# Designing a nanobody against an L7Ae family protein

The target is the ribosomal protein L7Ae/L30e/S12e/Gadd45 domain-containing protein from Tissierellia bacterium.

Target sequence: MNSGEVWKTKVLSLLGFAAKSGNLVTGSFAVDRALKEGSIDLLLFSEETSKKTIASFLHQRDLPSAVLTDSATMSKLTGVSNRHVFAVKRGKLAEAMIKEISRR

Starting nanobody, numbered sequentially along the chain: EVQLVESGGGLVQPGGSLRLSCAASDYISDDDIFGWYRQAPGKGREFVAAIAIYDLTEYADSVKGRFTISRDNSKNTVYLQMNSLRAEDTAVYYCAAFVVLDGGKEYWGQGTQVTVSS

A model of the two together, with the target as the first chain:
Amino acid sequence: MNSGEVWKTKVLSLLGFAAKSGNLVTGSFAVDRALKEGSIDLLLFSEETSKKTIASFLHQRDLPSAVLTDSATMSKLTGVSNRHVFAVKRGKLAEAMIKEISRR
Amino acid sequence: EVQLVESGGGLVQPGGSLRLSCAASDYISDDDIFGWYRQAPGKGREFVAAIAIYDLTEYADSVKGRFTISRDNSKNTVYLQMNSLRAEDTAVYYCAAFVVLDGGKEYWGQGTQVTVSS
Repeated sequence: MNSGEVWKTKVLSLLGFAAKSGNLVTGSFAVDRALKEGSIDLLLFSEETSKKTIASFLHQRDLPSAVLTDSATMSKLTGVSNRHVFAVKRGKLAEAMIKEISRR
Repeated sequence: EVQLVESGGGLVQPGGSLRLSCAASDYISDDDIFGWYRQAPGKGREFVAAIAIYDLTEYADSVKGRFTISRDNSKNTVYLQMNSLRAEDTAVYYCAAFVVLDGGKEYWGQGTQVTVSS
């Protein structure tokens, strides 16, 4: 039970940090544009994100990804509302998040 | 409930240094985010520095290379070492904690004044 929560708690902490430090891209349009520019290393989705939407983004780029938690919780951590698709910019932060996700 | 108390502010000449401390009243998890923000008279509160898990740090461009954020979890304390201070750094400095397990709930200190006088 707690092992799945440990990796997720750490990723959620890093998500909040990404938002506060300018390393997070939020929303489908902005993420799509950032993927085309090649500056993204990680995709993140709310639990409410449809499988069709998730597949659409992953088929564009074969990147690490995770479904994290409900949209309300992600909104509190990131300071943006009504967003379901997020991307983390290339760098040490994305690397740390990917390592934690690999432990799920 | 977490209470944050800043200390270490004061009056300093340009080019000088100060070290700010922020003591937390309760245990704060390694997973929580700590930050320093500042507010100059007549301006909005602005980001200065933050530290997260694995000692990942971020700085506002205006302070990079001059300020260093650090934390000592055994003392529930976060520090901001401020070097090469400039008049533009004059502000009230606020410590903040963002508790992940509380959905990112924000806790703020009451602030400590830093004045850089030419």

All structures and outcomes here are computed predictions, not laboratory measurements.

## CDR2 and its neighbors

The binder's Y54, in CDR2, hydrogen-bonds to target E100. If we swap in Y54G, does the binder hold on any differently?

Yes, it is predicted to lose hold, so the starting design remains the running best. No reliable bound structure emerges. Glycine removes the hydrogen-bonding side chain and may loosen the loop, and either could account for the loss.

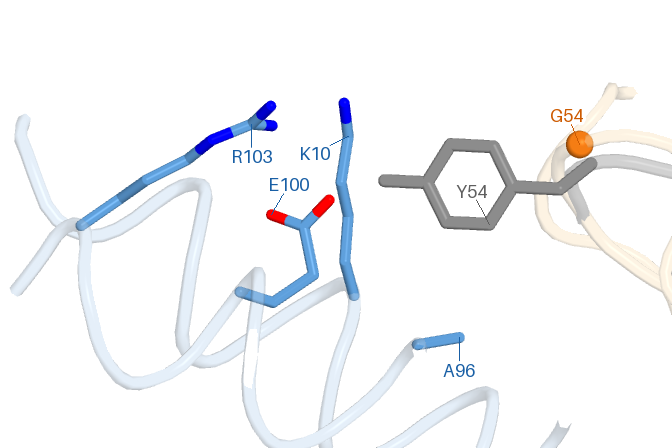
Y54G near target K10, A96, E100 and R103, with the old side chain in gray, the new residue in orange and the target in blue. These views use one predicted model apiece and draw its polar contacts as dashes; the text counts only contacts that most of the models share.

The binder's E58, in CDR2, rests against target F17 and S21 and hydrogen-bonds to target N23. Its V100, in CDR3, lies against target S13. Is there any binding penalty from E58S with V100D?

Yes, a penalty is predicted, and the pair is dropped. The variant's placement is uncertain. Serine may be too short to reach the same surface, or aspartate may be costly to bury, but this step cannot separate them.

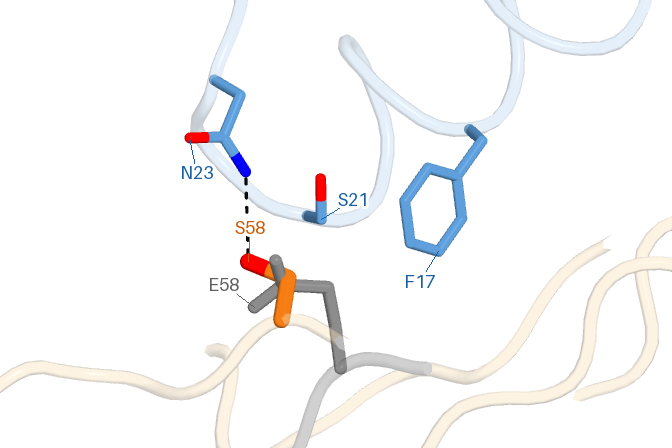
E58S beside target F17, S21 and N23.

E58H changes that same neighbor of target F17, S21 and N23, while L101D puts a charge on a CDR3 residue that only grazes target T9. Does the pair reduce affinity?

Yes, it reduces predicted affinity, and neither mutation is kept. Without a dependable model of the complex, contacts cannot tell us which is responsible.

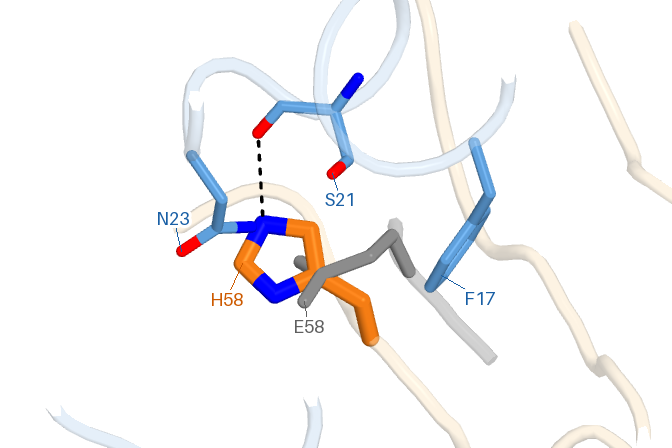
E58H with target F17, S21 and N23.

The binder's A50, in CDR2, touches target F17, as its E58 does. Does A50T with E58M improve binding?

No, it makes predicted binding far worse, and the starting design stands. No convincing bound arrangement is found. Branched threonine might crowd target F17 where alanine fits, although methionine could also be the cause.

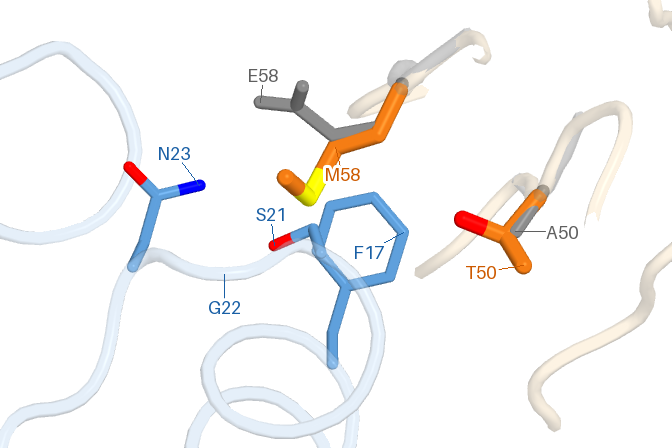
E58M and A50T laid onto the earlier design's pose, near target F17, S21, G22 and N23.

Y54T puts a small hydroxyl-bearing residue in place of the tyrosine that bonds to target E100. Is that bad news for binding?

Yes, predicted binding suffers, so tyrosine stays. The new contacts are uncertain, but threonine's hydroxyl sits much nearer the backbone. Together with the glycine result, this suggests that tyrosine's reach or its ring matters.

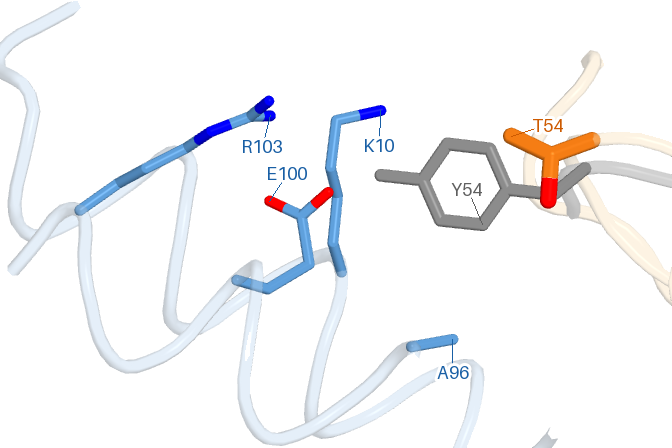
Y54T near target K10, A96, E100 and R103.

## Around target L14 and F17

In CDR2, the binder's I53 lies against target K10 and L14, while its L56 only brushes target L14, F17, K92, L93 and A96. If the binder carried I53L and L56F, would its binding get stronger?

Yes, it is predicted to get much stronger, and this variant becomes the running best. L53 keeps isoleucine's partners, and F56 presses against the residues that leucine merely brushed. Elsewhere, binder D31 gains contact with target T9, binder I33 with target K20, and binder Y54 with target L14, while binder A50 leaves target F17. The larger ring probably fills a mostly nonpolar patch between target helices, though this step alone cannot divide the credit between the mutations.

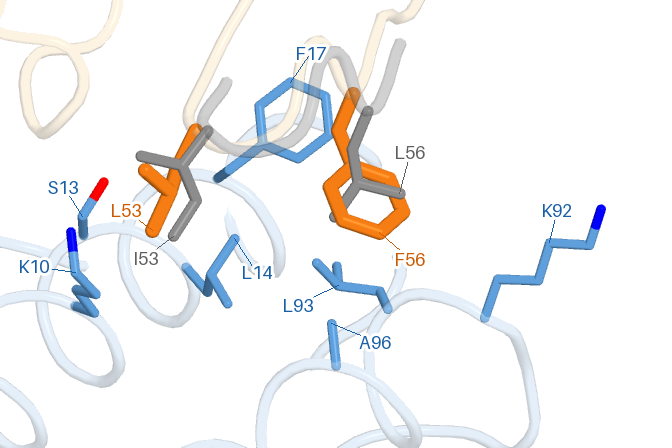
L56F and I53L among target K10, L14, F17, K92, L93 and A96.

The binder's new L53 sits against target K10 and L14. If we swap in L53P, does its hold change?

Yes, the modelled hold weakens sharply, and L53 is retained. The variant cannot be placed with confidence. Proline restricts the backbone and lacks leucine's reach, so it may both distort CDR2 and give up nonpolar contact.

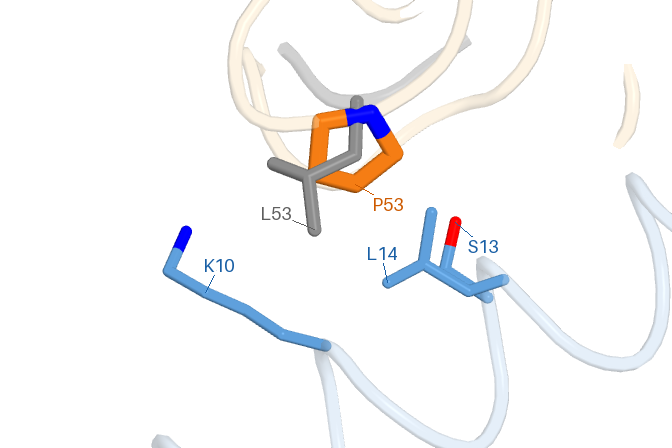
L53P beside target K10, S13 and L14.

## CDR1 and CDR2 along the target's first helix

The binder's I33, in CDR1, lies against target G16, F17 and K20. Is there any penalty from I33R?

Yes, a binding penalty is predicted, and I33 stays. Arginine keeps only the contact with target F17, and binder F98 also loses its contact with target K20. A long, positive side chain probably fits poorly over the target's glycine and next to its lysine.

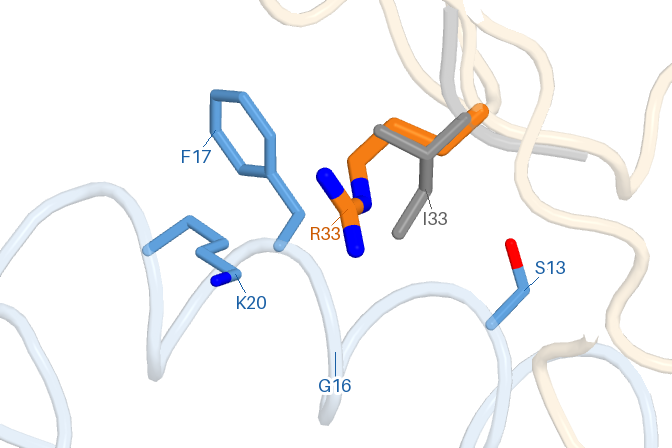
I33R with target S13, G16, F17 and K20.

Also in CDR1, the binder's D31 touches target T9, forms a salt bridge with target K10 and has a backbone hydrogen bond with target S13. Does D31L reduce affinity?

No, it raises predicted affinity, and D31L joins the running best. The salt bridge disappears, but leucine lies against target T9, K10 and S13, and the backbone bond survives. A charged group pays to shed water at an interface, and this salt bridge may not have repaid that cost.

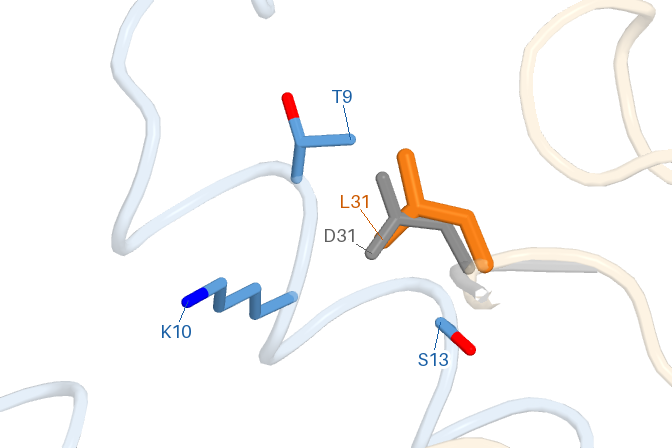
D31L beside target T9, K10 and S13.

Back in CDR2, the binder's F56 spans target L14, F17, K92, L93 and A96. Does F56I improve binding?

No, it makes computed binding far worse, so F56 is kept. Isoleucine reaches only target F17 and L93. Binder Y54 parts from target L14, and binder V100 from target L12. Restored contacts, from binder A50 to target F17 and from binder E58 to target N23, do not compensate. This step isolates position 56 and suggests that being nonpolar is not enough: the patch seems to need the ring's breadth.

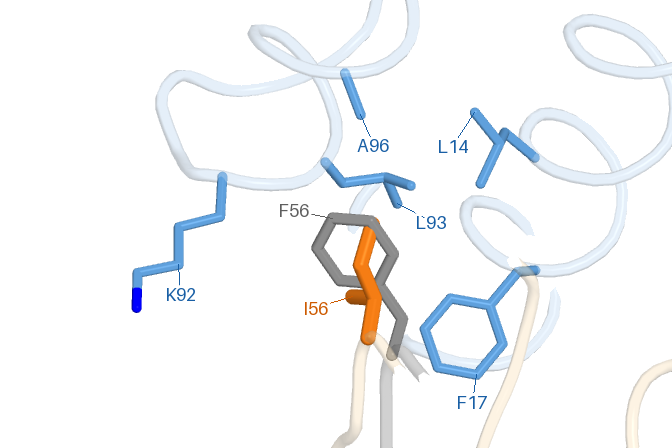
F56I among target L14, F17, K92, L93 and A96.

In the running best, the binder's E58 rests on target F17 and S21. Is E58N bad news for binding?

No, the prediction is neutral, and E58 stays. Asparagine touches the same residues, so the negative charge appears dispensable in this design. That is a reason for caution in blaming the earlier paired losses on position 58 alone.

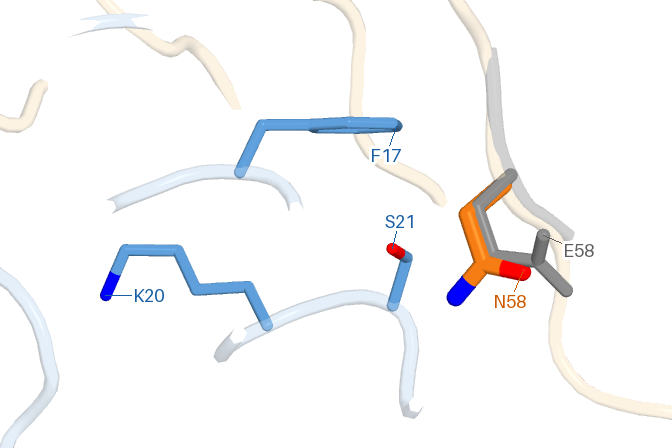
E58N near target F17, K20 and S21.

The binder's I33 covers target G16, F17 and K20, and its F56 covers the patch around target L14, F17 and L93. If it carried I33N and F56G, would binding get stronger?

No, it is expected to weaken greatly, and both mutations are discarded. There is no trustworthy complex to inspect. Given the F56I result, losing the ring could be enough, and a polar residue at position 33 may add to the damage.

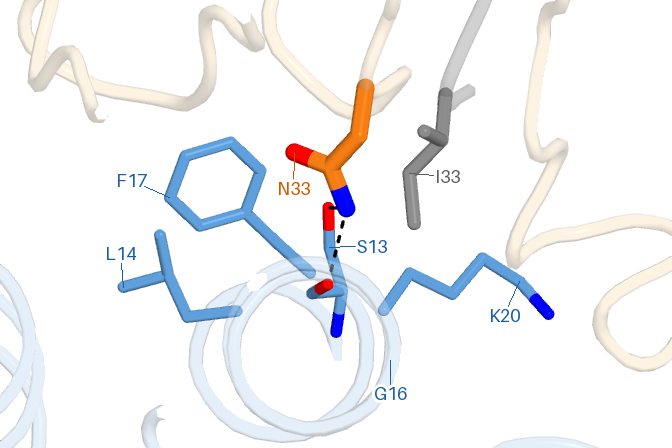
I33N with target S13, L14, G16, F17 and K20.

The binder's Y54 now touches target L14 and E100, hydrogen-bonding to the latter, while its E58 meets target F17 and S21. If we swap in Y54R and E58Y, does it hold on any differently?

Yes, it loses much of its predicted hold, and the running best is unchanged. The bound geometry is unresolved. Arginine could in principle pair with target E100, but it may replace the ring poorly against target L14. Tyrosine might also be too bulky at position 58.

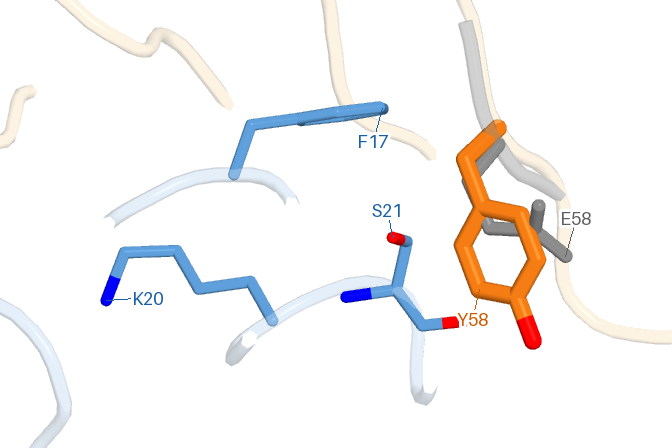
E58Y laid onto the earlier design's pose, beside target F17, K20 and S21.

The binder's L31 contacts target T9, K10 and S13, with a backbone hydrogen bond to that serine. Is there any penalty from L31N?

None is predicted, and no bonus either, so L31 stays. Asparagine keeps the backbone bond and the contact with target T9 but gives up the other packing. Since it does about as well as leucine, the earlier gain probably owes more to removing aspartate's charge than to adding nonpolar surface.

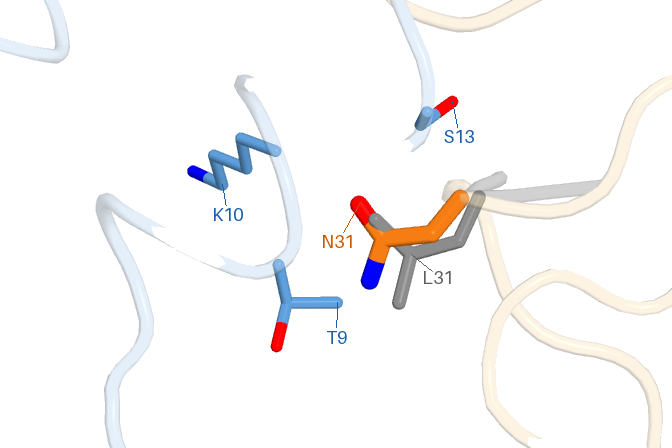
L31N beside target T9, K10 and S13.

## CDR3 near target K20, K76 and L77

The binder's T57, in CDR2, skims target F17, and its G103, in CDR3, is only just in reach of target K76 and L77. Does T57M with G103E reduce affinity?

No, it leaves predicted affinity about as it is, and the pair is not carried forward. M57 still only skims target F17. E103 hydrogen-bonds to target T73 and lies against target K76, forming a salt bridge with it. These gains may be offset by the cost of ordering and dehydrating glutamate, or the mutations may cancel each other.

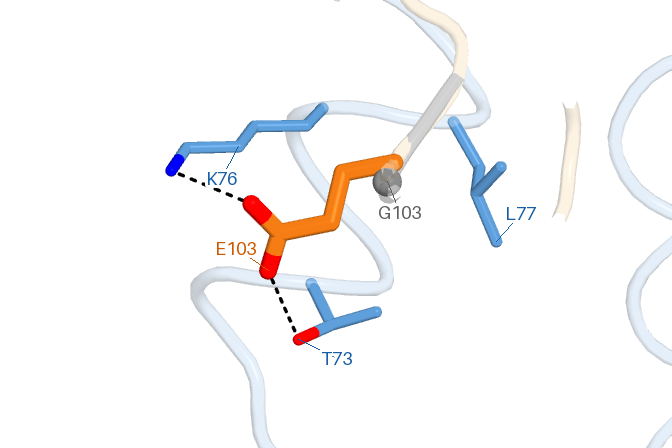
G103E with target T73, K76 and L77.

The binder's F98, in CDR3, leans on target K20. Does F98T improve binding?

Yes, predicted binding improves, and F98T enters the running best. Threonine has only faint contact with target K20 and L77, but binder E106 now forms a salt bridge with target K20. Binder A50 regains target F17, while binder I33 loses it and binder L31 stops packing against target S13. Removing the ring may give the lysine room to meet a charged partner, although several contacts shift at once.

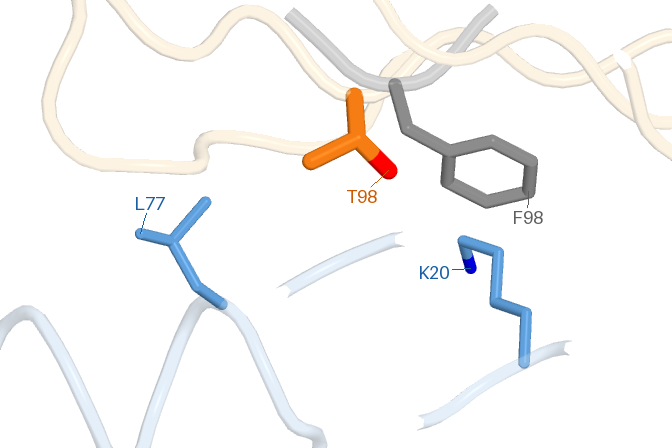
F98T near target K20 and L77.

## The whole interface

The best design overall carries D31L, I53L, L56F and F98T. It is predicted to bind far better than the start, and its interface is modelled with confidence.

Final sequence: EVQLVESGGGLVQPGGSLRLSCAASDYISDLDIFGWYRQAPGKGREFVAAIALYDFTEYADSVKGRFTISRDNSKNTVYLQMNSLRAEDTAVYYCAATVVLDGGKEYWGQGTQVTVSS

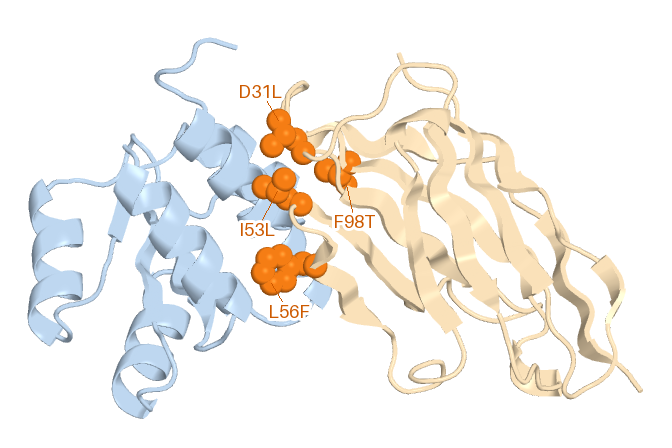
The final complex, with the target in pale blue, the binder in pale orange and the side chains that differ from the start as orange spheres.

The predictions favor a binder that covers the target helix from T9 to S21, with CDR2 supplying a nonpolar core. The clearest preference is for a broad aromatic side chain at binder position 56, across target L14, F17, K92, L93 and A96. Beside it, they favor leucine at 53 against target K10 and L14, and tyrosine at 54 to touch target L14 and hydrogen-bond to target E100. The binder's small A50 and A52 sit against target F17, as does position 58, where glutamate and asparagine serve about equally.

In CDR1, the predictions favor an uncharged residue at 31 that keeps the backbone bond with target S13, and nonpolar isoleucine at 33. In CDR3, V100 covers target L12 and S13, and L101 covers target T9. Threonine is preferred to phenylalanine at 98, in an arrangement where target K20 meets binder E106 and hydrogen-bonds to the binder's framework Y37.

The predictions argue against shrinking binder positions 54 or 56, placing proline at 53, or placing arginine at 33. They also caution against judging a design by its salt bridges: predicted binding rises when the bridge to target K10 is lost, and stays level in the variant that adds a bridge to target K76.